# Reshaping a nanobody's grip on a DUF2703 domain-containing protein

The target is a DUF2703 domain-containing protein from Chloroflexota.

Target sequence: MEVTMVLTELGKKYHDDIRKLLRESLAEAGLPDQPVEETMIRNDEEALPTKCLGSPTIRIDGFDVEYMEREPDERSAGVRYFNTMAGWKPIPEKGMLVRALQRAKERDQGK

Starting nanobody: DVQLQASGGGSVQAGGSLRLSCVASQNLNNFANMGWYRQVPGSQRERVALIQPGDTYYAGSVEGRFTISRDNAKNSIYLQMNNLKPEDSAVYYCRAHNYDSYWGQGTQVTVSS

The predicted pose of the binder on its target:
């Protein structure tokens, strides 16, 4: 399993909360020691090669945790908002991350 | 099925001001991302300003001169453009998006020397 995260300078004020949430989600999914490859970008030119959708862009085995196979082509070095139970937030819900991690575990175990 | 109506363009002299308006047919709370883009013939469409629930962004060429705002009660976003320059001349488009994108029809801004 590969877990990657792209963060942006414009989203800096949310980074600590996002990192904490991802570690908690990994622990809840039974993956407390799973490495996370973090990349920090500054501008839209860097968003293209990193395939950044805004901060945070979290992928598990190359699939974005929100869009999965339906990932849009547009790239951004800005803040990414998620539609949560509490409205639009710049941090995803833990449940979204845990479900994405569990689906990736099931794919590995079904082999 | 989301309609955006852009207005407020026109001709002004350099140093002048204009205020663009964009009225949405639906509640603006349905969108996290709203913005203004501009395009000159032969160029790609450029993001000028973006407003989100807790964040705003501007292109470097307009920072300090342009201000994006929203009024949820009027289902509207605005672009206040001050100290206009000839290079600001373009068709300005409003956009509302999350997964899908919705665009206004555009409004022409022309700034004379």
């Amino acid at each position: 399993m590969e877990v990657t995260m792209v963060l942006t300078e414009l989203g800096k004020k949310y980074h600590d909360d996002i990192r904490k949430l991802l570690r908690e989600s990994l622990a809840e999914a039974g993956l407390p020691d799973q490495p996370v490859e973090e990349t920090m970008i500054r501008n839209d030119e860097e968003a293209l090669p990193t395939k950044c959708l805004g901060s945070p862009t979290i992928r598990i085995d190359g699939f974005d945790v929100e869009y999965m196979e339906r990932e849009p082509d547009e790239r951004s070095a800005g803040v990414r908002y998620f539609n949560t139970m509490a409205g639009w937030k710049p941090i995803p819900e833990k449940g979204m991350l845990v479900r994405a991690l569990q689906r990736a575990k099931e794919r590995d175990q079904g082999k | 099925d989301v309609q955006l109506q852009a207005s407020g363009g026109g001709s002004v002299q350099a140093g002048g001001s204009l205020r663009l308006s964009c009225v949405a047919s639906q509640n603006l709370n349905n969108f996290a991302n709203m913005g203004w883009y501009r395009q000159v013939p032969g160029s790609q469409r450029e993001r000028v300003a973006l407003i989100q629930p807790g964040d705003t962004y501007y292109a470097g060429s307009v920072e300090g001169r342009f201000t994006i705002s929203r009024d949820n009660a009027k289902n509207s976003i605005y672009l206040q453009m001050n100290n206009l320059k000839p290079e600001d001349s373009a068709v300005y488009y409003c956009r509302a998006h999350n997964y899908d994108s919705y665009w206004g029809q555009g409004t022409q801004v022309t700034v004379s020397s």

Structures and outcomes alike are computed, not measured: each effect comes from comparing a structure prediction model's interface scores for two designs.

## Trial 1: Y57L

Q: The starting nanobody is our first template, the best design so far. Counting residues sequentially along the chain, its Tyr57 sits in CDR2, where it packs against the target's Leu10 and its side chain hydrogen-bonds to the backbone of Val79. Is the Y57L variant predicted to be worse at binding than the template?

A: No, it's predicted to be better, so Leu57 enters the template. The binder shifts, and Leu57 now packs against Ala77. Elsewhere, the binder's Tyr37 and Arg47 gain hydrogen bonds to Glu74 and Ser76. A compact, greasy side chain probably suits this spot better than a large aromatic one, even at the cost of a hydrogen bond.

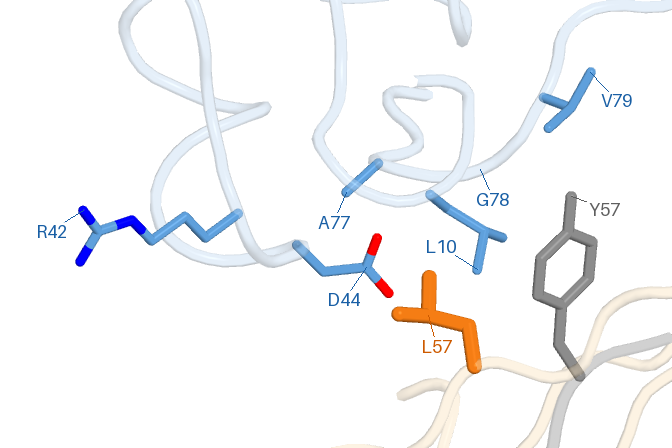
Y57L in close-up, with the old side chain gray, the new one orange and the target's residues, including Leu10, Asp44, Ala77 and Val79, blue. The close-ups each come from a single predicted structure, whose polar contacts are dashed; the discussion ignores those that don't recur across predictions.

## Trial 2: Q52R and T56R

Q: Both changes fall in CDR2. Gln52 packs against the target's Val79 and Tyr81, and its side chain hydrogen-bonds to the backbone of Val79. Thr56 only brushes Leu10. Is the double variant worth synthesizing if my goal is a stronger predicted affinity?

A: No, it is predicted to bind far less well, and the template stands. The model no longer settles on a reliable arrangement, so there are no new contacts to interpret. Two long, charged side chains may be hard to fit here, but the pair can't be separated.

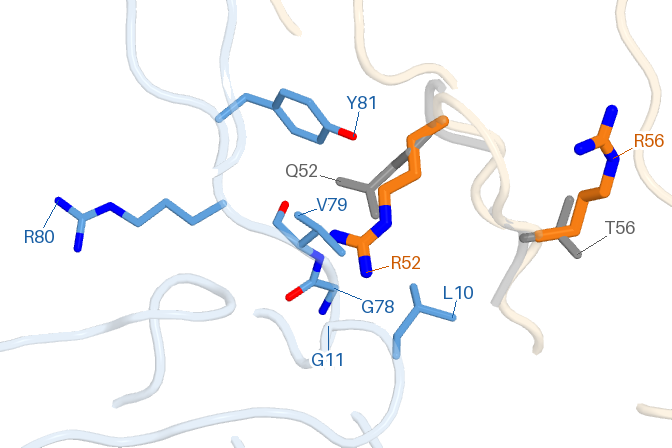
Q52R and T56R laid onto the earlier design's pose, near the target's Leu10, Val79 and Tyr81.

## Trial 3: Q52E and Y99G

Q: Gln52 is paired this time with Tyr99 in CDR3. Tyr99 packs against the target's Glu66, Asn83 and Trp88, and its side chain hydrogen-bonds to Glu66 and to the backbone of Asn83. Would Q52E with Y99G make the binder better?

A: Probably not; it looks far worse in the prediction, and the template is unchanged. Again the modelled arrangement is unreliable. Glycine has no side chain to replace what Tyr99 was doing, which may account for part of the loss, though Q52E could share the blame.

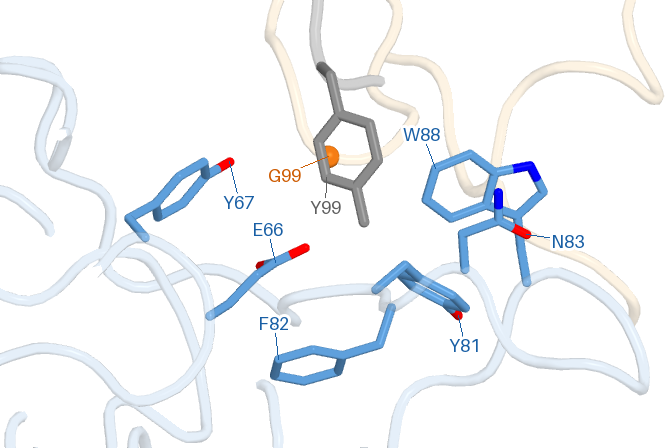
Y99G in close-up, with the target's Glu66, Tyr67, Asn83 and Trp88.

## Trial 4: Y99F

Q: Tyr99 now changes alone, to a residue that keeps the ring but drops the hydroxyl. Kindly let me know what you would expect Y99F to do to the predicted strength of binding, if anything.

A: Probably weaken it, so Tyr99 stays in the template. Phe99 packs against the target's Tyr67, Arg70 and Pro72 instead, and both side-chain hydrogen bonds disappear. Leu57 also loses its contact with Ala77. The likeliest reason is that an aromatic ring without its polar group is not enough at this position.

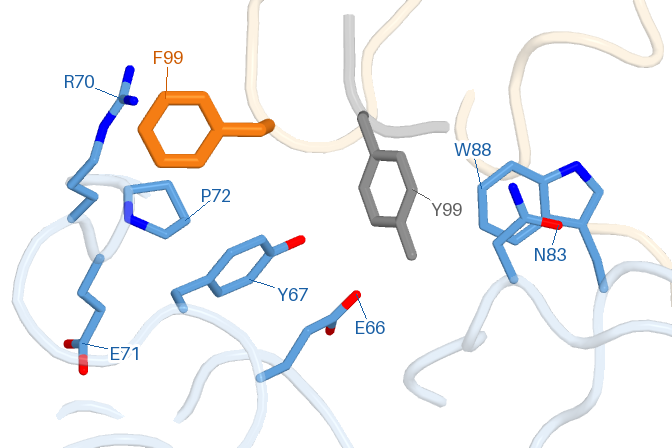
Y99F in close-up, with the target's Glu66, Tyr67, Arg70, Pro72, Asn83 and Trp88.

## Trial 5: G54P and T56I

Q: These CDR2 neighbors do little directly: Gly54 comes only marginally near the target's Lys13, and Thr56 only marginally near Leu10. Is the binder predicted to bind the target better with G54P and T56I?

A: No, far worse by prediction, and the template holds. No trustworthy pose emerges. The lost contacts are too minor to explain so large a drop. Proline is much more rigid than glycine, so the loop may no longer take its shape, but T56I can't be ruled out as a cause.

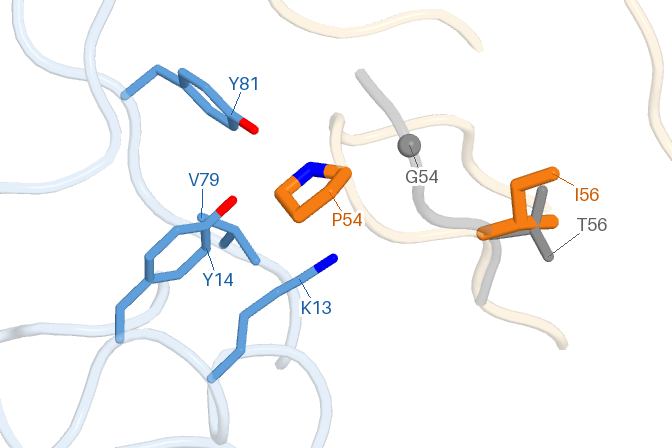
G54P and T56I laid onto the earlier design's pose, near the target's Lys13, Tyr14, Val79 and Tyr81.

## Trial 6: L57Y and Y99H

Q: One change puts tyrosine back at position 57, where Leu57 packs against the target's Ala77. The other replaces Tyr99, with its contacts to Glu66, Asn83 and Trp88. Is this double variant predicted to be worse at binding than the template?

A: Yes, worse, according to the model, so neither change is kept. The binder shifts; Tyr57 packs against Leu10, and His99 against Tyr67 alone. Histidine's smaller ring apparently doesn't recover Tyr99's hydrogen bonds, but the two changes share the result.

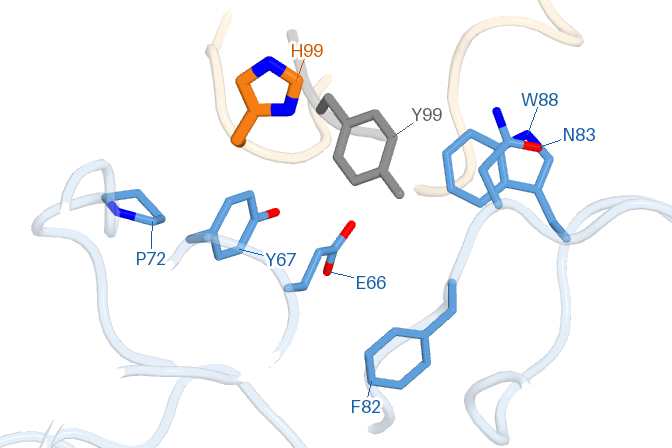
Y99H in close-up, with the target's Glu66, Tyr67, Pro72, Asn83 and Trp88.

## Trial 7: L57W

Q: Leu57 in CDR2, resting against the target's Ala77, is exchanged for the largest aromatic residue. Is the L57W variant worth synthesizing if my goal is a stronger predicted affinity?

A: No, its predicted binding is far worse; Leu57 remains. Trp57 does find partners, packing against Leu10 and Asp44, while Tyr99 loses its contacts with Asn83. Sheer bulk is the probable problem: the larger side chain makes contacts of its own while others are disturbed.

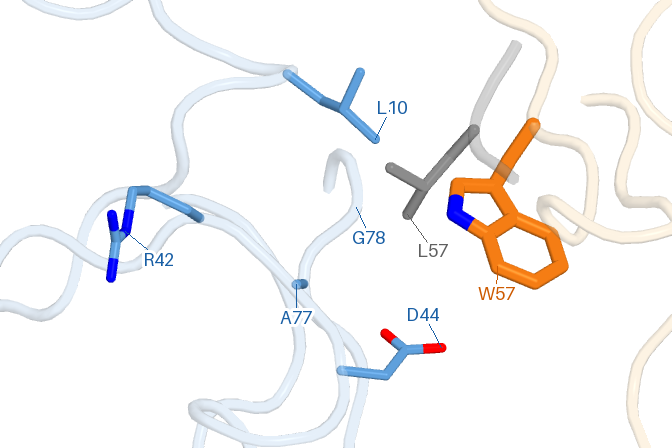
L57W in close-up, with the target's Leu10, Arg42, Asp44 and Ala77.

## Trial 8: D55N and Y99R

Q: Asp55 in CDR2 packs against the target's Leu10 and forms a salt bridge with Lys13. Tyr99 in CDR3 hydrogen-bonds to Glu66 and packs around Trp88. Would D55N with Y99R make the binder better?

A: Probably, yes, the model predicts, and both changes join the template. Asn55 keeps the Leu10 contact but gives up the salt bridge. Arg99 gains one with Glu66 and still packs against Trp88. Leu57 now touches Leu10 as well as Ala77. Arginine's positive charge is a natural match for Glu66, though the pair doesn't reveal how much each change contributes.

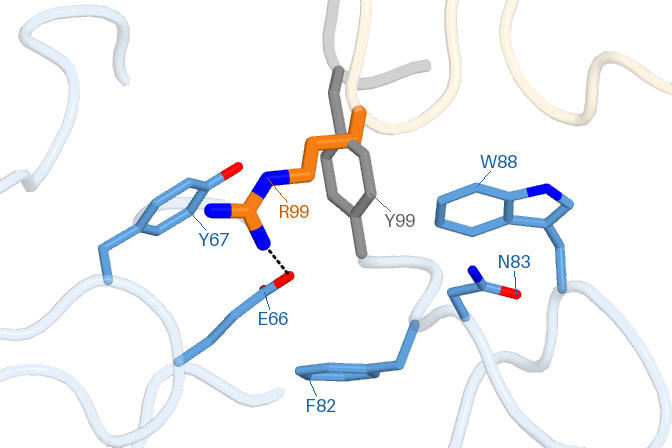
Y99R in close-up, with the target's Glu66, Tyr67, Asn83 and Trp88.

## Trial 9: N98E and R99S

Q: These CDR3 neighbors both lean on the target's Trp88, and Arg99 also holds its salt bridge with Glu66. Kindly let me know what you would expect N98E with R99S to do to the predicted strength of binding, if anything.

A: Probably weaken it greatly; the template keeps Asn98 and Arg99. Glu98 still packs against Trp88, but Ser99 has only a faint contact there. Serine is too short and uncharged to replace arginine's salt bridge, a plausible cause, with N98E's share unknown.

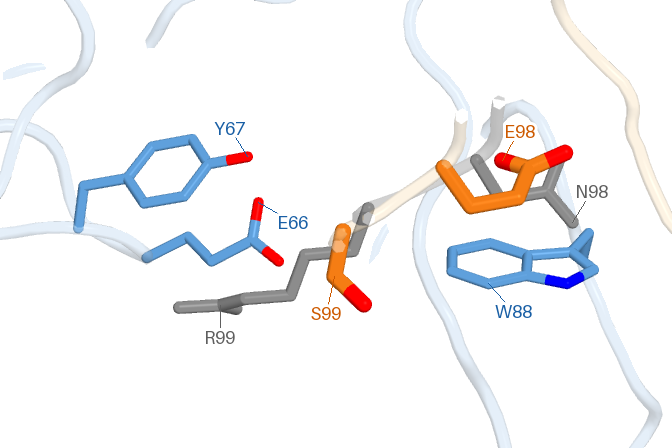
N98E and R99S in close-up, with the target's Glu66, Tyr67 and Trp88.

## Trial 10: R99L

Q: Here Arg99, paired with the target's Glu66 and packed against Trp88, changes alone to a greasy residue. Is the binder predicted to bind the target better with R99L?

A: No, far worse in the model's estimate, and Arg99 stays. Leu99 packs against Glu66, Tyr67 and Trp88, so contact itself isn't lacking. What it lacks is a charge to answer Glu66, which is probably what hurts.

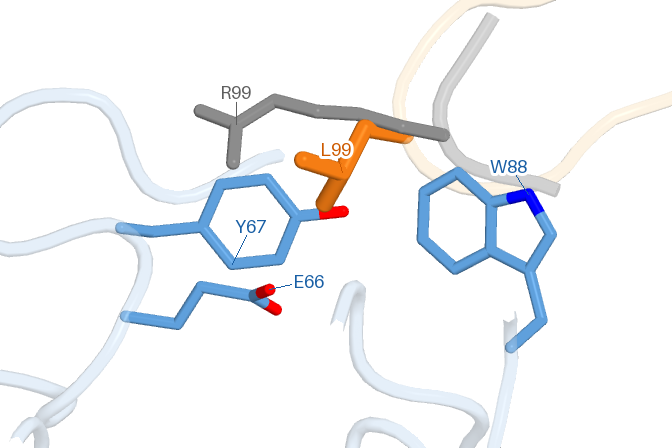
R99L in close-up, with the target's Glu66, Tyr67 and Trp88.

## Trial 11: N55R

Q: Asn55 in CDR2 packs against the target's Leu10. Is the N55R variant predicted to be worse at binding than the template?

A: Yes, far worse as predicted, so Asn55 remains. The model finds no dependable pose. The target's Lys13, which paired with the earlier Asp55, is also positively charged, so repulsion is one possible reason; arginine's extra length is another.

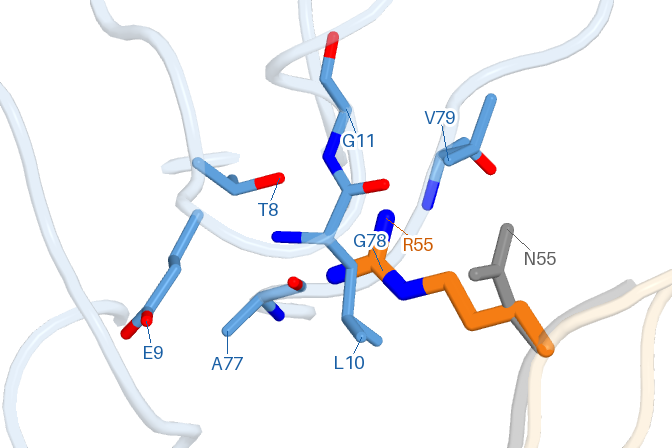
N55R laid onto the earlier design's pose, near the target's Glu9, Leu10, Ala77 and Val79.

## Trial 12: R99I

Q: Arg99, with its Glu66 salt bridge and Trp88 packing, now gives way to a branched, greasy residue. Is the R99I variant worth synthesizing if my goal is a stronger predicted affinity?

A: No, the model expects far weaker binding, and the template is kept. Ile99 touches only Trp88, while Asn55 loses Leu10. As with leucine, the missing positive charge is the likely weakness.

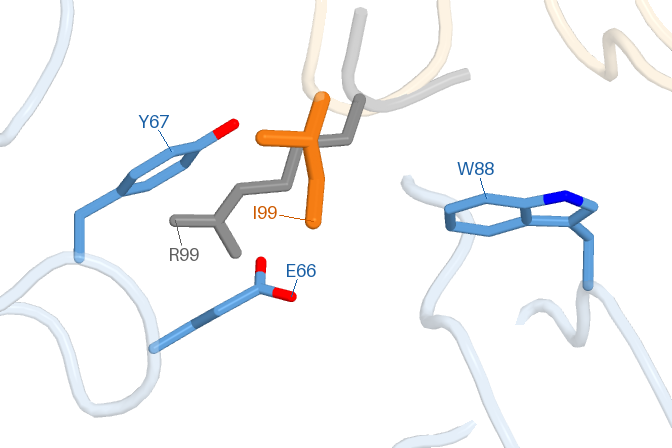
R99I in close-up, with the target's Glu66, Tyr67 and Trp88.

## Trial 13: A32G

Q: Ala32 in CDR1 packs its small side chain against the target's Tyr81. Would A32G make the binder better?

A: Probably not; it looks far worse by prediction, and Ala32 stays. The modelled pose becomes unreliable. Losing one methyl group hardly explains so large an effect; glycine's added flexibility may contribute.

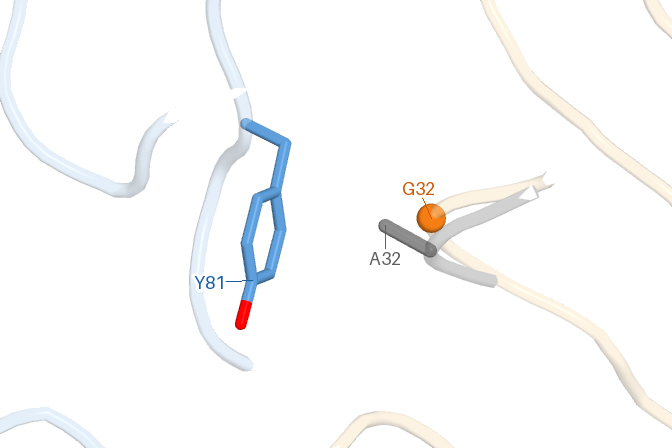
A32G laid onto the earlier design's pose, near the target's Tyr81.

## Trial 14: R95Y

Q: Arg95 in CDR3 forms a salt bridge with the target's Glu74. Kindly let me know what you would expect R95Y to do to the predicted strength of binding, if anything.

A: Probably weaken it greatly, so the template retains Arg95. Tyr95 still packs against Glu74, but the binder's Tyr37 loses its own contacts with that residue. Swapping a positive charge for a neutral ring beside an acid is the probable cost.

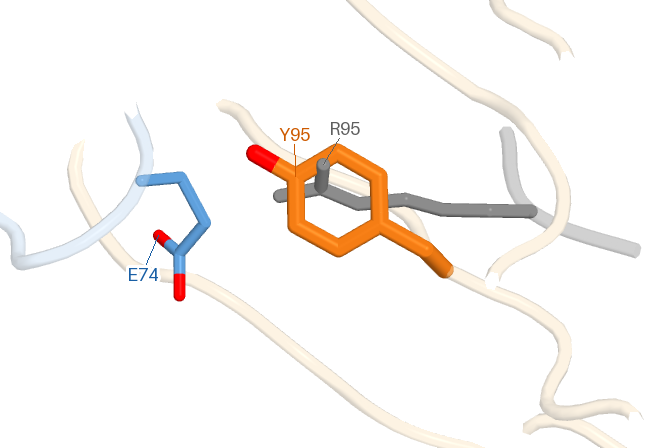
R95Y in close-up, with the target's Glu74.

## Trial 15: Q52I and L57Y

Q: Gln52 packs against the target's Val79 and its side chain hydrogen-bonds to that residue's backbone; Leu57 packs against Leu10 and Ala77. Is the binder predicted to bind the target better with Q52I and L57Y?

A: No, far worse by prediction, and neither change is adopted. No credible pose results. Isoleucine's side chain can't form Gln52's hydrogen bond, a likely handicap, but the contribution of Tyr57 isn't separated.

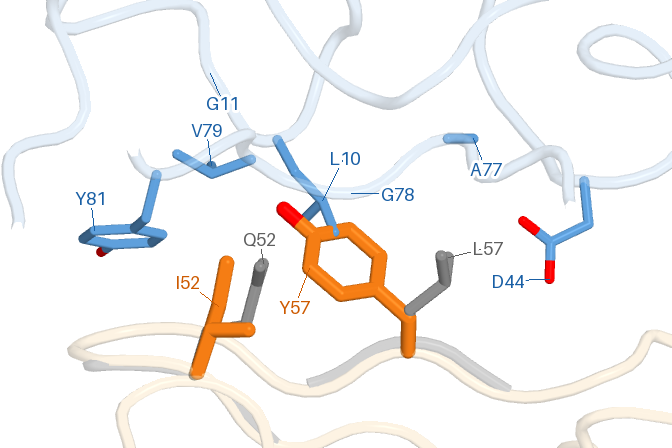
Q52I and L57Y laid onto the earlier design's pose, near the target's Leu10, Ala77, Val79 and Tyr81.

## Trial 16: L57D

Q: Leu57, nestled against the target's Leu10 and Ala77, is replaced by a short acid. Is the L57D variant predicted to be worse at binding than the template?

A: Yes, worse, the model suggests, so Leu57 holds its place. The binder shifts, Asp57 finds no lasting contact, and Arg47 loses its salt bridge with Asp44. A charged group is probably a poor substitute for a greasy one beside leucine and alanine.

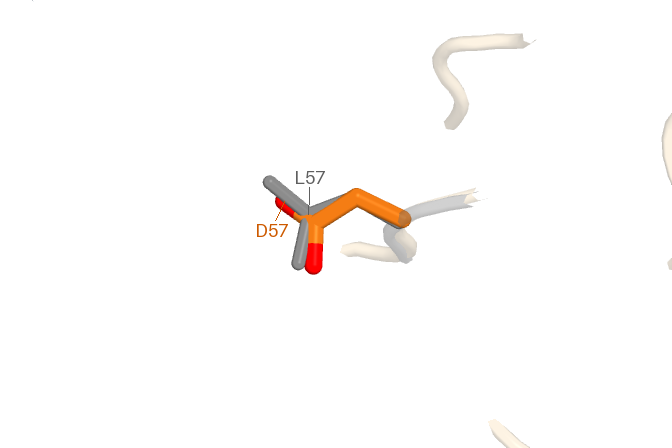
L57D with the old binder laid onto the new pose, where no target residue lies close enough to be drawn.

## Trial 17: N33F

Q: Asn33 in CDR1 has only slight contact with the target's Val79 and Tyr81. Is the N33F variant worth synthesizing if my goal is a stronger predicted affinity?

A: No, its predicted binding is worse, and Asn33 is retained. Phe33 packs against Pro72 and Glu74, but the binder shifts and Ala32 leaves Tyr81. The large ring seems to buy its contacts by displacing others.

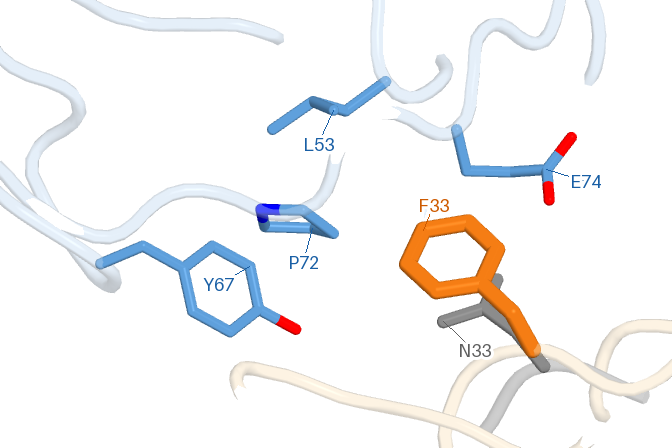
N33F with the old binder laid onto the new pose, near the target's Leu53, Tyr67, Pro72 and Glu74.

## Trial 18: L57R and R95K

Q: Leu57 packs against the target's Leu10 and Ala77, and Arg95 forms its salt bridge with Glu74. Would L57R with R95K make the binder better?

A: Probably not; it looks far worse in the prediction, and the template survives. The model gives no firm pose. R95K preserves the positive charge, so L57R, which puts a charge in a greasy spot, may be the larger problem, but the pair leaves that open.

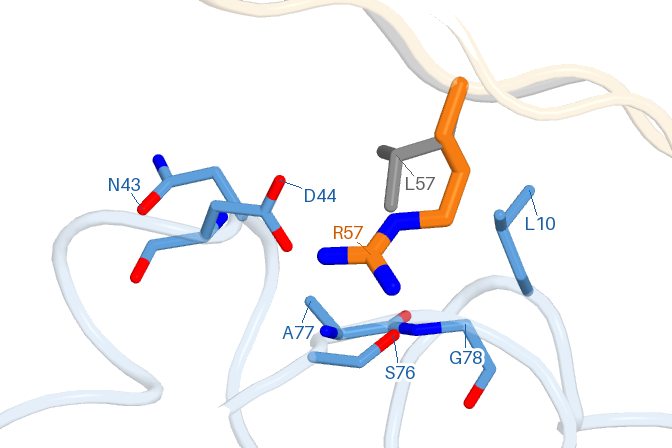
L57R laid onto the earlier design's pose, near the target's Leu10, Asp44, Ser76 and Ala77.

## The final design

The overall best is the template from trial 8, carrying Y57L, D55N and Y99R. It is predicted to bind far better than the starting nanobody, with a confidently modelled interface.

Final sequence: DVQLQASGGGSVQAGGSLRLSCVASQNLNNFANMGWYRQVPGSQRERVALIQPGNTLYAGSVEGRFTISRDNAKNSIYLQMNNLKPEDSAVYYCRAHNRDSYWGQGTQVTVSS

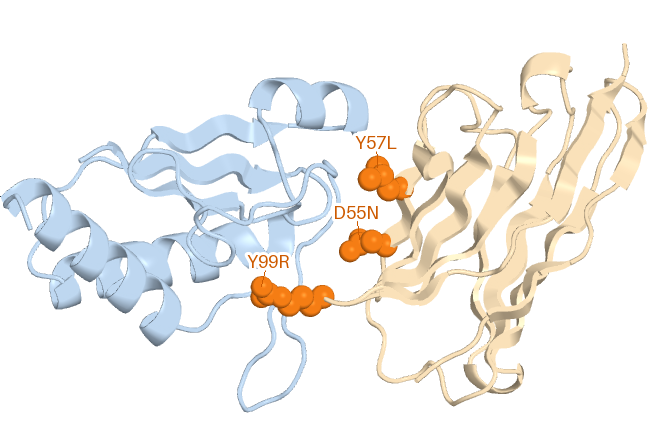
The whole final complex, with the target pale blue, the binder pale orange and the side chains that differ from the start shown as orange spheres.

## What this target wants from a binder

The predictions favor positive charge opposite the target's acids. Arg99 faces Glu66, and leucine or isoleucine there is predicted to be far worse; arginine arrived together with D55N, so its own gain is unresolved. Arg95 faces Glu74, where tyrosine fares far worse; lysine was tried only alongside another change. Arg47, which was never altered, pairs with Asp44.

Position 57 favors a compact, greasy side chain against Leu10 and Ala77. Tryptophan and aspartate are each predicted to do worse alone, tyrosine lost to leucine in the first trial, and arginine fared badly in a pair. Position 52 appears to want glutamine, whose side chain bonds to the backbone of Val79, though every replacement came with a second change.

Small details count too. Ala32 should stay against Tyr81, and Asn55 beside Leu10 should not become arginine. Asn98 packs against Trp88, and Pro53 against Tyr81. Above all, the predictions advise against bulk at positions 33 and 57, and against giving up a charge pair with Glu66 or Glu74 for mere contact.